Side-chain swaps in a nanobody designed against a BrnT toxin

The target is a bacterial toxin of the BrnT family.

Target sequence: MFEFDPNKSASNLEKHGIDFITAQQLWQDDYRLAVPAKTQGEERFALIAKLNQKVWTAVYTERGGNIRIISVRRAREKEEQLYEHYGI

Starting nanobody, numbered sequentially along the chain: QVQLQESGGGLVQSGGSLRLSCAASRNLGNLKALGWYRQAPGNQRELVASITGRGIINYVDSVKGRFTISRDIAENTVYLQMNSLNPEDTAVYYCKGVYIEDFEPTEYWGKGTQVTVSS

Co-folded model of the target and the binder:
């Protein structure tokens, strides 16, 4: 199950070209790569996955079995390389 | 600490078969078993078989047609089926995996499992 801040989803669409409803489809990519990301406090993860022939990086947390989407952007070159080399 | 666990090695007669398994034994998130290497006494560790995250498989020529790498994604386990074994296959077999944090990959190795093929 997904959750998110609707205001952040709207600003993400304006800034990065994708909202958090659409970004949920990234979790359907069988080759998605989820990795821990170091943060202060709450543990966060980065998902590198493909949607519509583009590779994206989503930052998220897990809360009570739910996925909370925090931000989504186009993957950087290094992140695409990780996806291509280690995605599963 | 090592989080990859090889199993399935042992002593087998020439022409025989063994099945190796390599699994992540602790919850380290994205530690993925990706391939098999081997090292015979006096030799360098060499690639035997690898599988990428997208399922692209590579074998060293000396094992093609005899060895098969496969994986169980749900269990994060990689297998090596070894058929038609000969004494030149005698070696310690190592599993290689990768852990990625903050977009930095780190390679990990299992402790190895001995395969001994007798004449």
């Amino acid at each position: 199950m997904f959750e998110f801040d609707p205001n952040k989803s709207a600003s993400n669409l304006e800034k990065h070209g994708i909202d958090f409803i659409t970004a949920q489809q990234l979790w359907q990519d069988d080759y998605r790569l989820a990795v821990p990301a170091k943060t202060q406090g709450e543990e966060r993860f980065a998902l590198i996955a493909k949607l519509n022939q583009k590779v994206w990086t989503a930052v998220y947390t897990e809360r009570g079995g739910n996925i909370r989407i925090i931000s989504v952007r186009r993957a950087r070159e290094k992140e695409e390389q990780l996806y291509e080399h280690y995605g599963i | 600490q090592v989080q990859l666990q090889e199993s399935g090695g042992g002593l087998v007669q020439s022409g025989g078969s063994l099945r190796l398994s390599c699994a992540a034994s602790r919850n380290l998130g994205n530690l993925k078993a990706l391939g098999w290497y081997r090292q015979a006494p006096g030799n360098q560790r060499e690639l035997v078989a690898s599988i990428t995250g997208r399922g692209i498989i590579n074998y060293v020529d000396s094992v093609k047609g005899r060895f098969t790498i496969s994986r169980d994604i749900a269990e994060n386990t990689v297998y090596l089926q070894m058929n038609s074994l000969n004494p030149e296959d005698t070696a310690v077999y190592y599993c290689k995996g990768v852990y990625i944090e903050d977009f930095e990959p780190t390679e990990y190795w299992g402790k190895g499992t001995q395969v001994t093929v007798s004449s």

All structures and outcomes here are computed predictions, and none has been confirmed by experiment.

The first candidate combines K32L in CDR1 with I100L and D102N in CDR3. Nanobody K32 rests on target I88, I100 on target L33, V35, L82 and Y86, and D102 on target K38 while pairing its backbone with P36. The variant is predicted to bind less strongly than the starting design, which remains the incumbent. It has no reliable pose, and the loss cannot be assigned to any one swap.

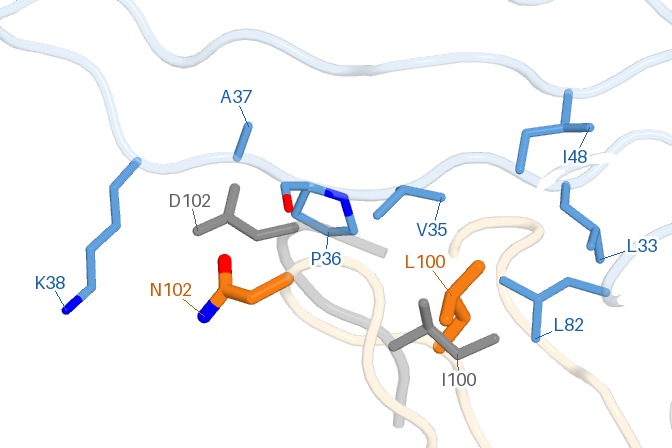
I100L and D102N near target V35, P36, K38 and L82, with old side chains gray, new ones orange and target residues blue. The close-ups each come from a single predicted structure, whose polar contacts are dashed; the text counts only contacts that most of the models share.

L34M changes a CDR1 leucine that lies against target Y86. The prediction is a better binder, and M34 is carried forward. The methionine makes no steady contact itself, but nanobody K32 now packs on target L33 and hydrogen-bonds to the backbone of A34, while framework I73 leaves target I88. The benefit may be indirect, with the flexible methionine letting CDR1 settle differently.

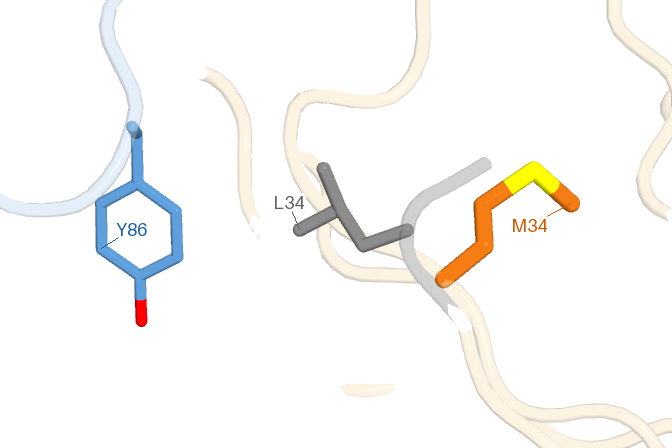
L34M beside target Y86.

D102L replaces the CDR3 aspartate that meets target P36 and K38. Scoring it predicts much poorer binding to the target. No dependable pose emerges. Leucine could keep the backbone hydrogen bond in principle, so the cost may lie in losing a small, acidic side chain near a lysine.

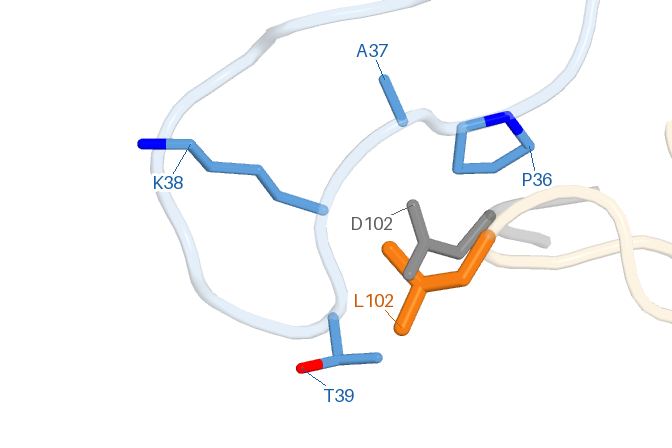
D102L along target P36 through T39.

K32I removes the CDR1 lysine that now packs on target L33, V35 and Y86 and bonds to the A34 backbone. Set against the incumbent, its predicted binding is far inferior, and its placement is uncertain. Isoleucine is shorter, branches close to the backbone and has no polar tip, so it probably cannot both cover this patch and donate a hydrogen bond.

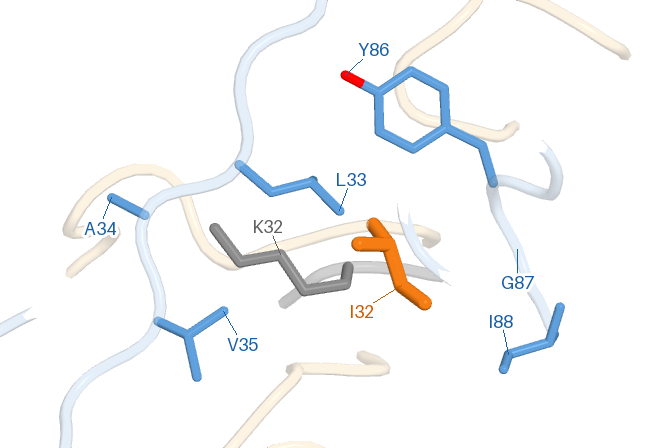
K32I near target L33, A34, V35 and Y86.

The next candidate joins R54P in CDR2 to I100V and P105Q in CDR3. The original residues touch target Y31, the V35 and Y86 pair, and L82, respectively. This variant is expected to bind less strongly, and it lacks a trustworthy pose. Moving prolines may reshape both loops, and valine offers less nonpolar surface, but these effects are not separated.

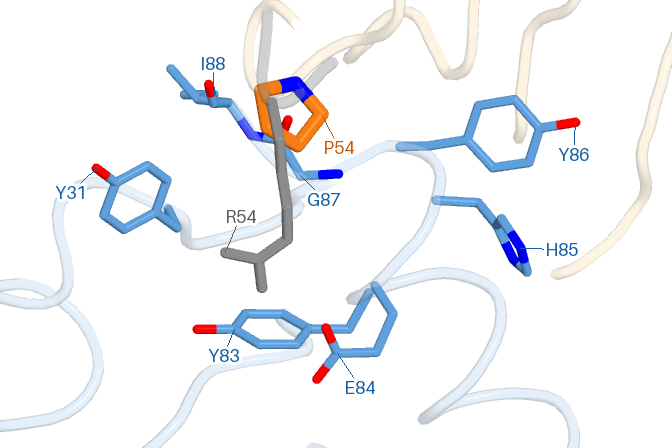
R54P, overlaid on the earlier design's pose, near target Y31, G87 and I88.

Y99N, I100V and F103W all fall in CDR3. Y99 grazes target P36, I100 lies on V35 and Y86, and F103 sits among target A46, I48, T57, E79 and L82, with a backbone hydrogen bond to K78. The expected result is a much worse binder, with no settled pose. Tryptophan may be too large for the phenylalanine's pocket, although either accompanying swap could be responsible.

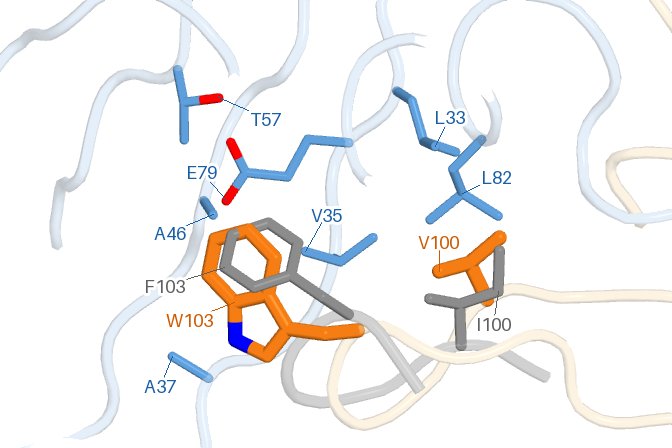
F103W and I100V among target V35, A46, T57, E79 and L82.

N30H alters a CDR1 residue with no steady target contact in the incumbent. Modelling suggests better binding, so H30 joins M34. The histidine makes no lasting contact either. Instead, nanobody T52 and R54 now pack on target I88, T52 bonds to its backbone, and F103 loses its hydrogen bond to target K78. A closer fit of CDR2 may explain the gain, though the contacts do not show how histidine causes it.

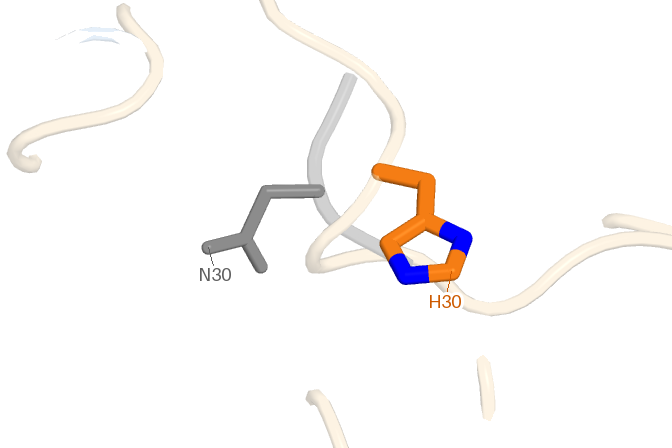
N30H, with no target residue near enough to draw.

Y99K, I100L and E104N are tried together in CDR3. Y99 brushes target P36, I100 covers V35, L82 and Y86, and E104 forms a salt bridge with target K78. Compared with the incumbent, computed binding is far inferior, and the complex is poorly defined. Asparagine cannot keep the salt bridge, which is one plausible cost among the three swaps.

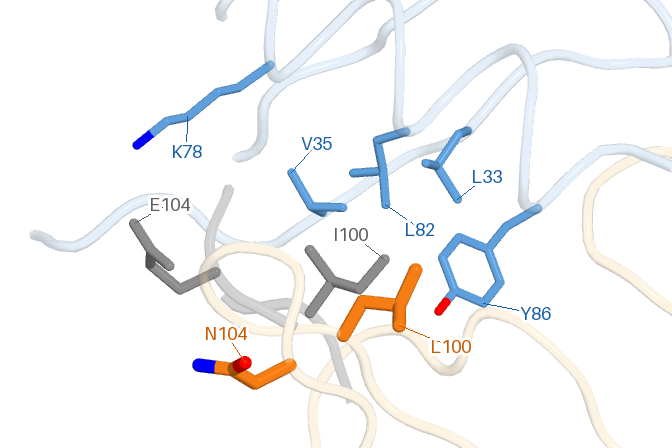
I100L and E104N near target V35, K78, L82 and Y86.

R54N shortens a CDR2 arginine that now packs on target D30, Y31 and I88 and bonds to the backbones of D30 and I88. The variant is predicted to bind much less strongly. The model cannot place it reliably. With its present neighbours, position 54 may depend on arginine's reach or positive charge.

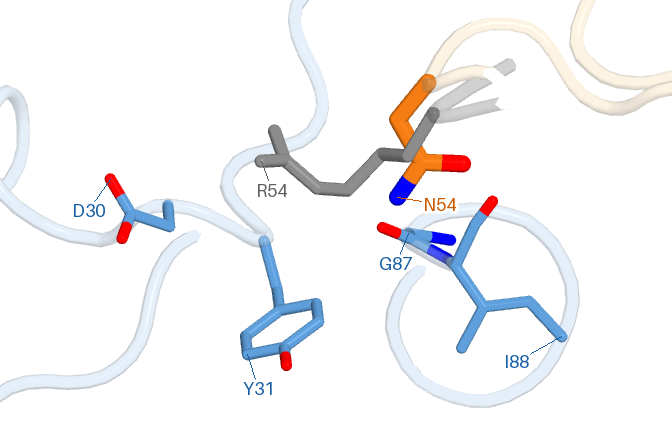
R54N, superimposed on the earlier design's pose, beside target D30, Y31, G87 and I88.

P105M replaces the CDR3 proline lying against target L82 and Y86. The model predicts a far worse binder and finds no convincing pose. Methionine is also nonpolar, so what is missing is probably the proline ring, which restrains the loop while presenting a compact surface to the target helix.

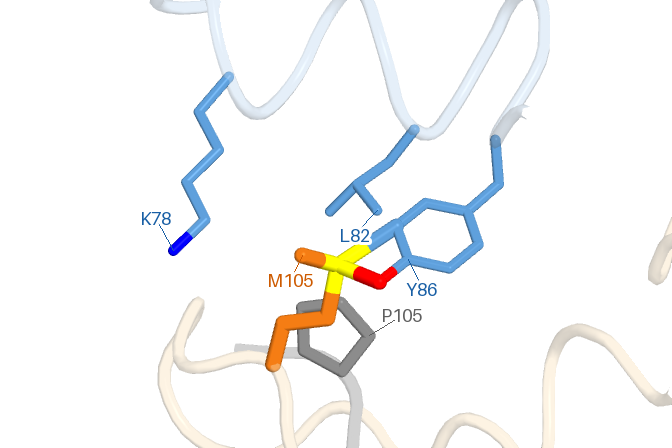
P105M near target K78, L82 and Y86.

D102T returns to the aspartate beside target P36 and K38. Scoring it points to much poorer predicted binding, again without a clear pose. Threonine is small and polar, yet it fares as leucine does, which suggests that aspartate's charge or particular shape matters more than polarity alone.

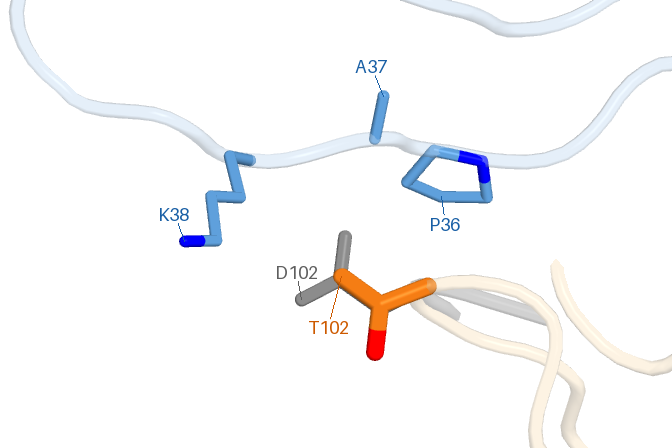
D102T beside target P36, A37 and K38.

Another candidate combines H30G and K32Y in CDR1 with V98T in CDR3. H30 has no steady contact, K32 engages target L33, A34 and Y86, and V98 also packs on Y86. Its modelled binding is far inferior to the incumbent's, and its orientation is unresolved. Glycine may loosen CDR1 and threonine puts a hydroxyl into a nonpolar contact, but no swap can be singled out.

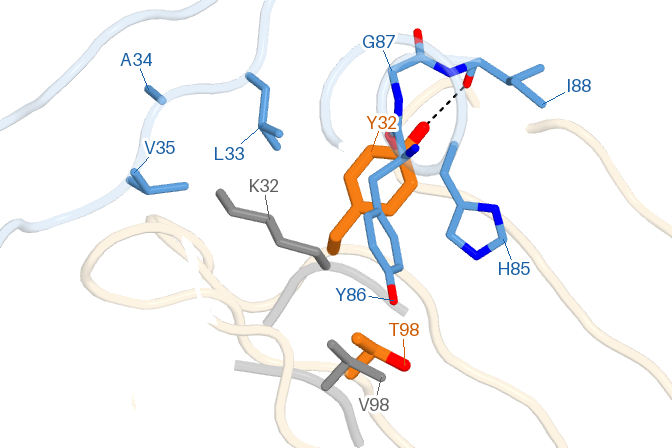
K32Y and V98T near target L33, A34, V35 and Y86.

G53K adds a side chain to a CDR2 position that only skims target I88. The variant is expected to bind more strongly, and it becomes the incumbent. K53 packs on target L33 and G87 and hydrogen-bonds to the backbone of R32. Lysine seems to fill unused space, laying its carbon chain along the surface and offering its amino group to a backbone carbonyl.

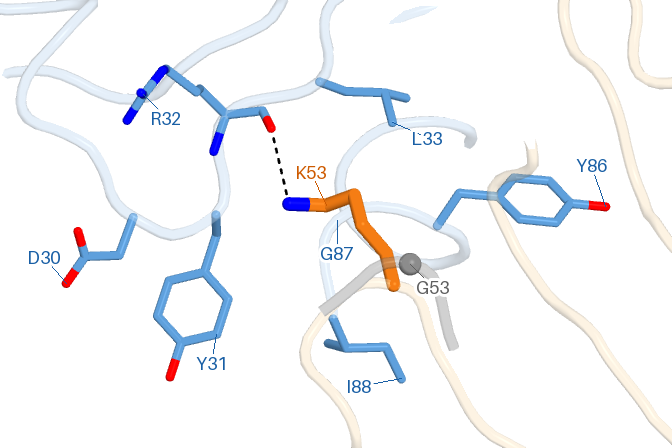
G53K among target R32, L33, G87 and I88.

Y99K, now on its own, changes the CDR3 tyrosine that lightly touches target P36. The prediction is a much worse binder, with no credible pose. So slight a contact does not explain the loss, and the ring may instead support the loop's shape. This swap could also account for much of the earlier drop with I100L and E104N.

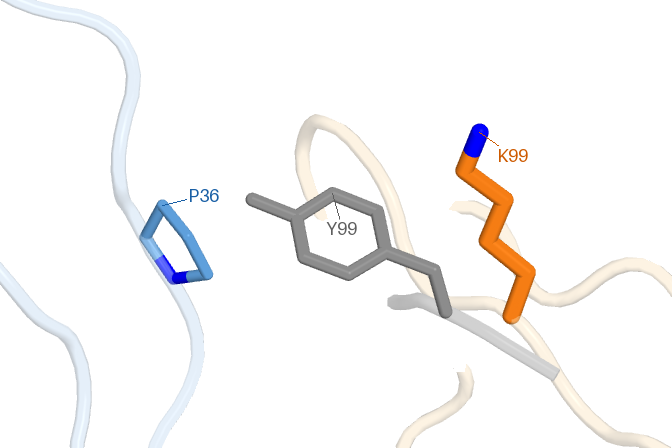
Y99K near target P36.

T52S, R54N and I56Y remodel CDR2. T52 packs on target I88 and bonds to its backbone, R54 engages D30, Y31 and I88, and I56 only grazes I88. Scoring predicts better binding, and all three swaps are kept. S52 preserves the threonine's contacts, and Y56 remains marginal. N54 gives up packing on target D30 and Y31 but bonds to the backbones of D30, G87 and I88, while nanobody D102 gains a bond to the K38 backbone. Since R54N alone lost ground earlier, asparagine probably depends on its new neighbours, which include K53 as well as S52 and Y56.

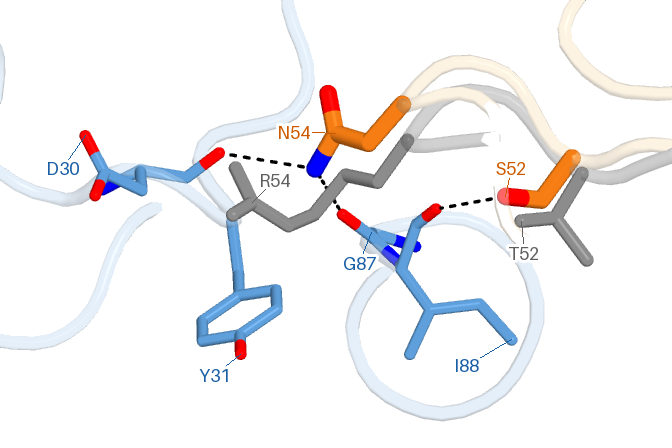
R54N and T52S near target D30, Y31, G87 and I88.

D102Y replaces an aspartate that now packs on target A37 and bonds to the backbones of P36 and K38. Against the incumbent, its predicted binding is inferior. Tyrosine keeps the backbone pairing with P36 and packs on P36, A37 and K38, but loses the hydrogen bond to K38. Added packing apparently does not repay the loss of aspartate's polar interactions.

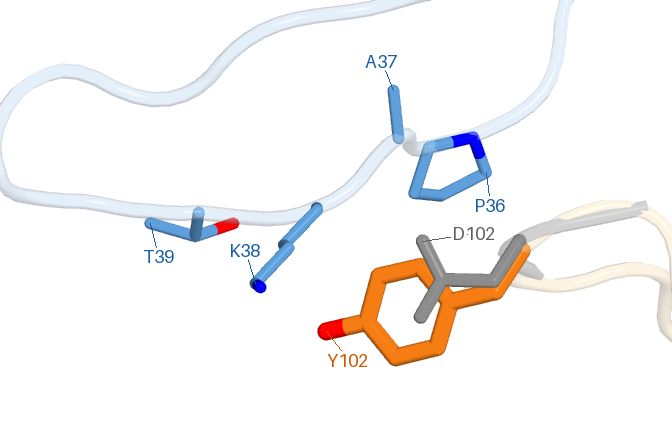
D102Y along target P36 through T39.

K32Y and A33T in CDR1 are combined with E101R in CDR3. K32 packs on target L33 and Y86 and bonds to the A34 backbone, nanobody A33 has no steady contact, and E101 rests on target P36. The variant is predicted to bind less strongly. Y32 keeps the lysine's contacts and adds target V35, T33 brushes Y86, and R101 stays on P36. Nanobody K53 gains bonds to target D30 and I88, but I100 loses target L82. That loss or the charge reversal at 101 may contribute, though the contacts give no clear answer.

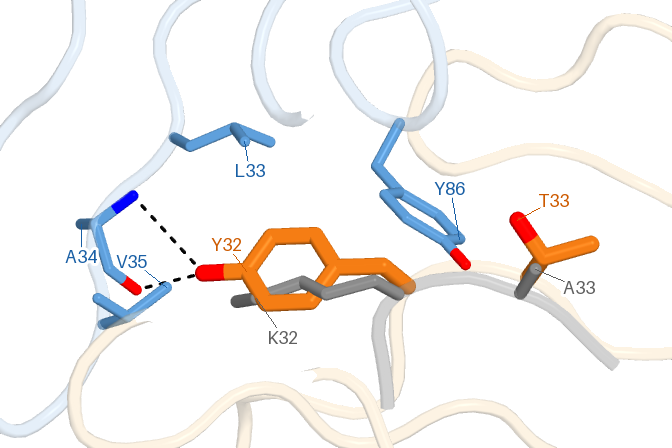
K32Y and A33T near target L33, A34, V35 and Y86.

The best design overall carries N30H, L34M, T52S, G53K, R54N and I56Y. It is predicted to bind far better than the starting nanobody, and its interface is modelled with confidence.

Final sequence: QVQLQESGGGLVQSGGSLRLSCAASRNLGHLKAMGWYRQAPGNQRELVASISKNGYINYVDSVKGRFTISRDIAENTVYLQMNSLNPEDTAVYYCKGVYIEDFEPTEYWGKGTQVTVSS

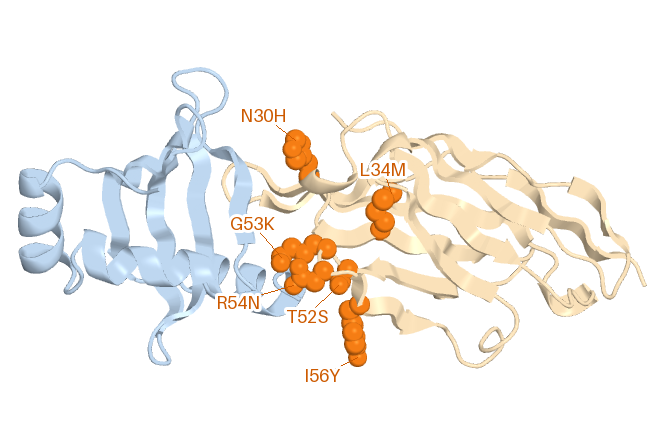
The final complex, with the target pale blue, the nanobody pale orange and side chains that differ from the start as orange spheres.

Against this target, the predictions favor keeping the starting CDR3. Nonpolar V98, I100 and P105 cover the patch formed by target V35, L82 and Y86, while F103 fills the pocket bounded by A46, I48 and T57. Acidic D102 follows the backbone of target P36 through K38, and E104 pairs with target K78. The evidence is most direct for aspartate at 102, proline at 105 and tyrosine at 99, each of which was replaced alone.

Elsewhere, the models favor hydrogen bonds to the target's exposed backbone. Nanobody position 32 suits a long side chain with a polar tip, and CDR2 does best with serine at 52, lysine at 53 and asparagine at 54, alongside Y56, facing target D30 through L33 and the G87 and I88 tail. H30 and M34 appear to help indirectly. The changes to avoid are isoleucine at 32, leucine, threonine or tyrosine at 102, methionine at 105, lysine at 99, and asparagine at 54 without the accompanying CDR2 swaps.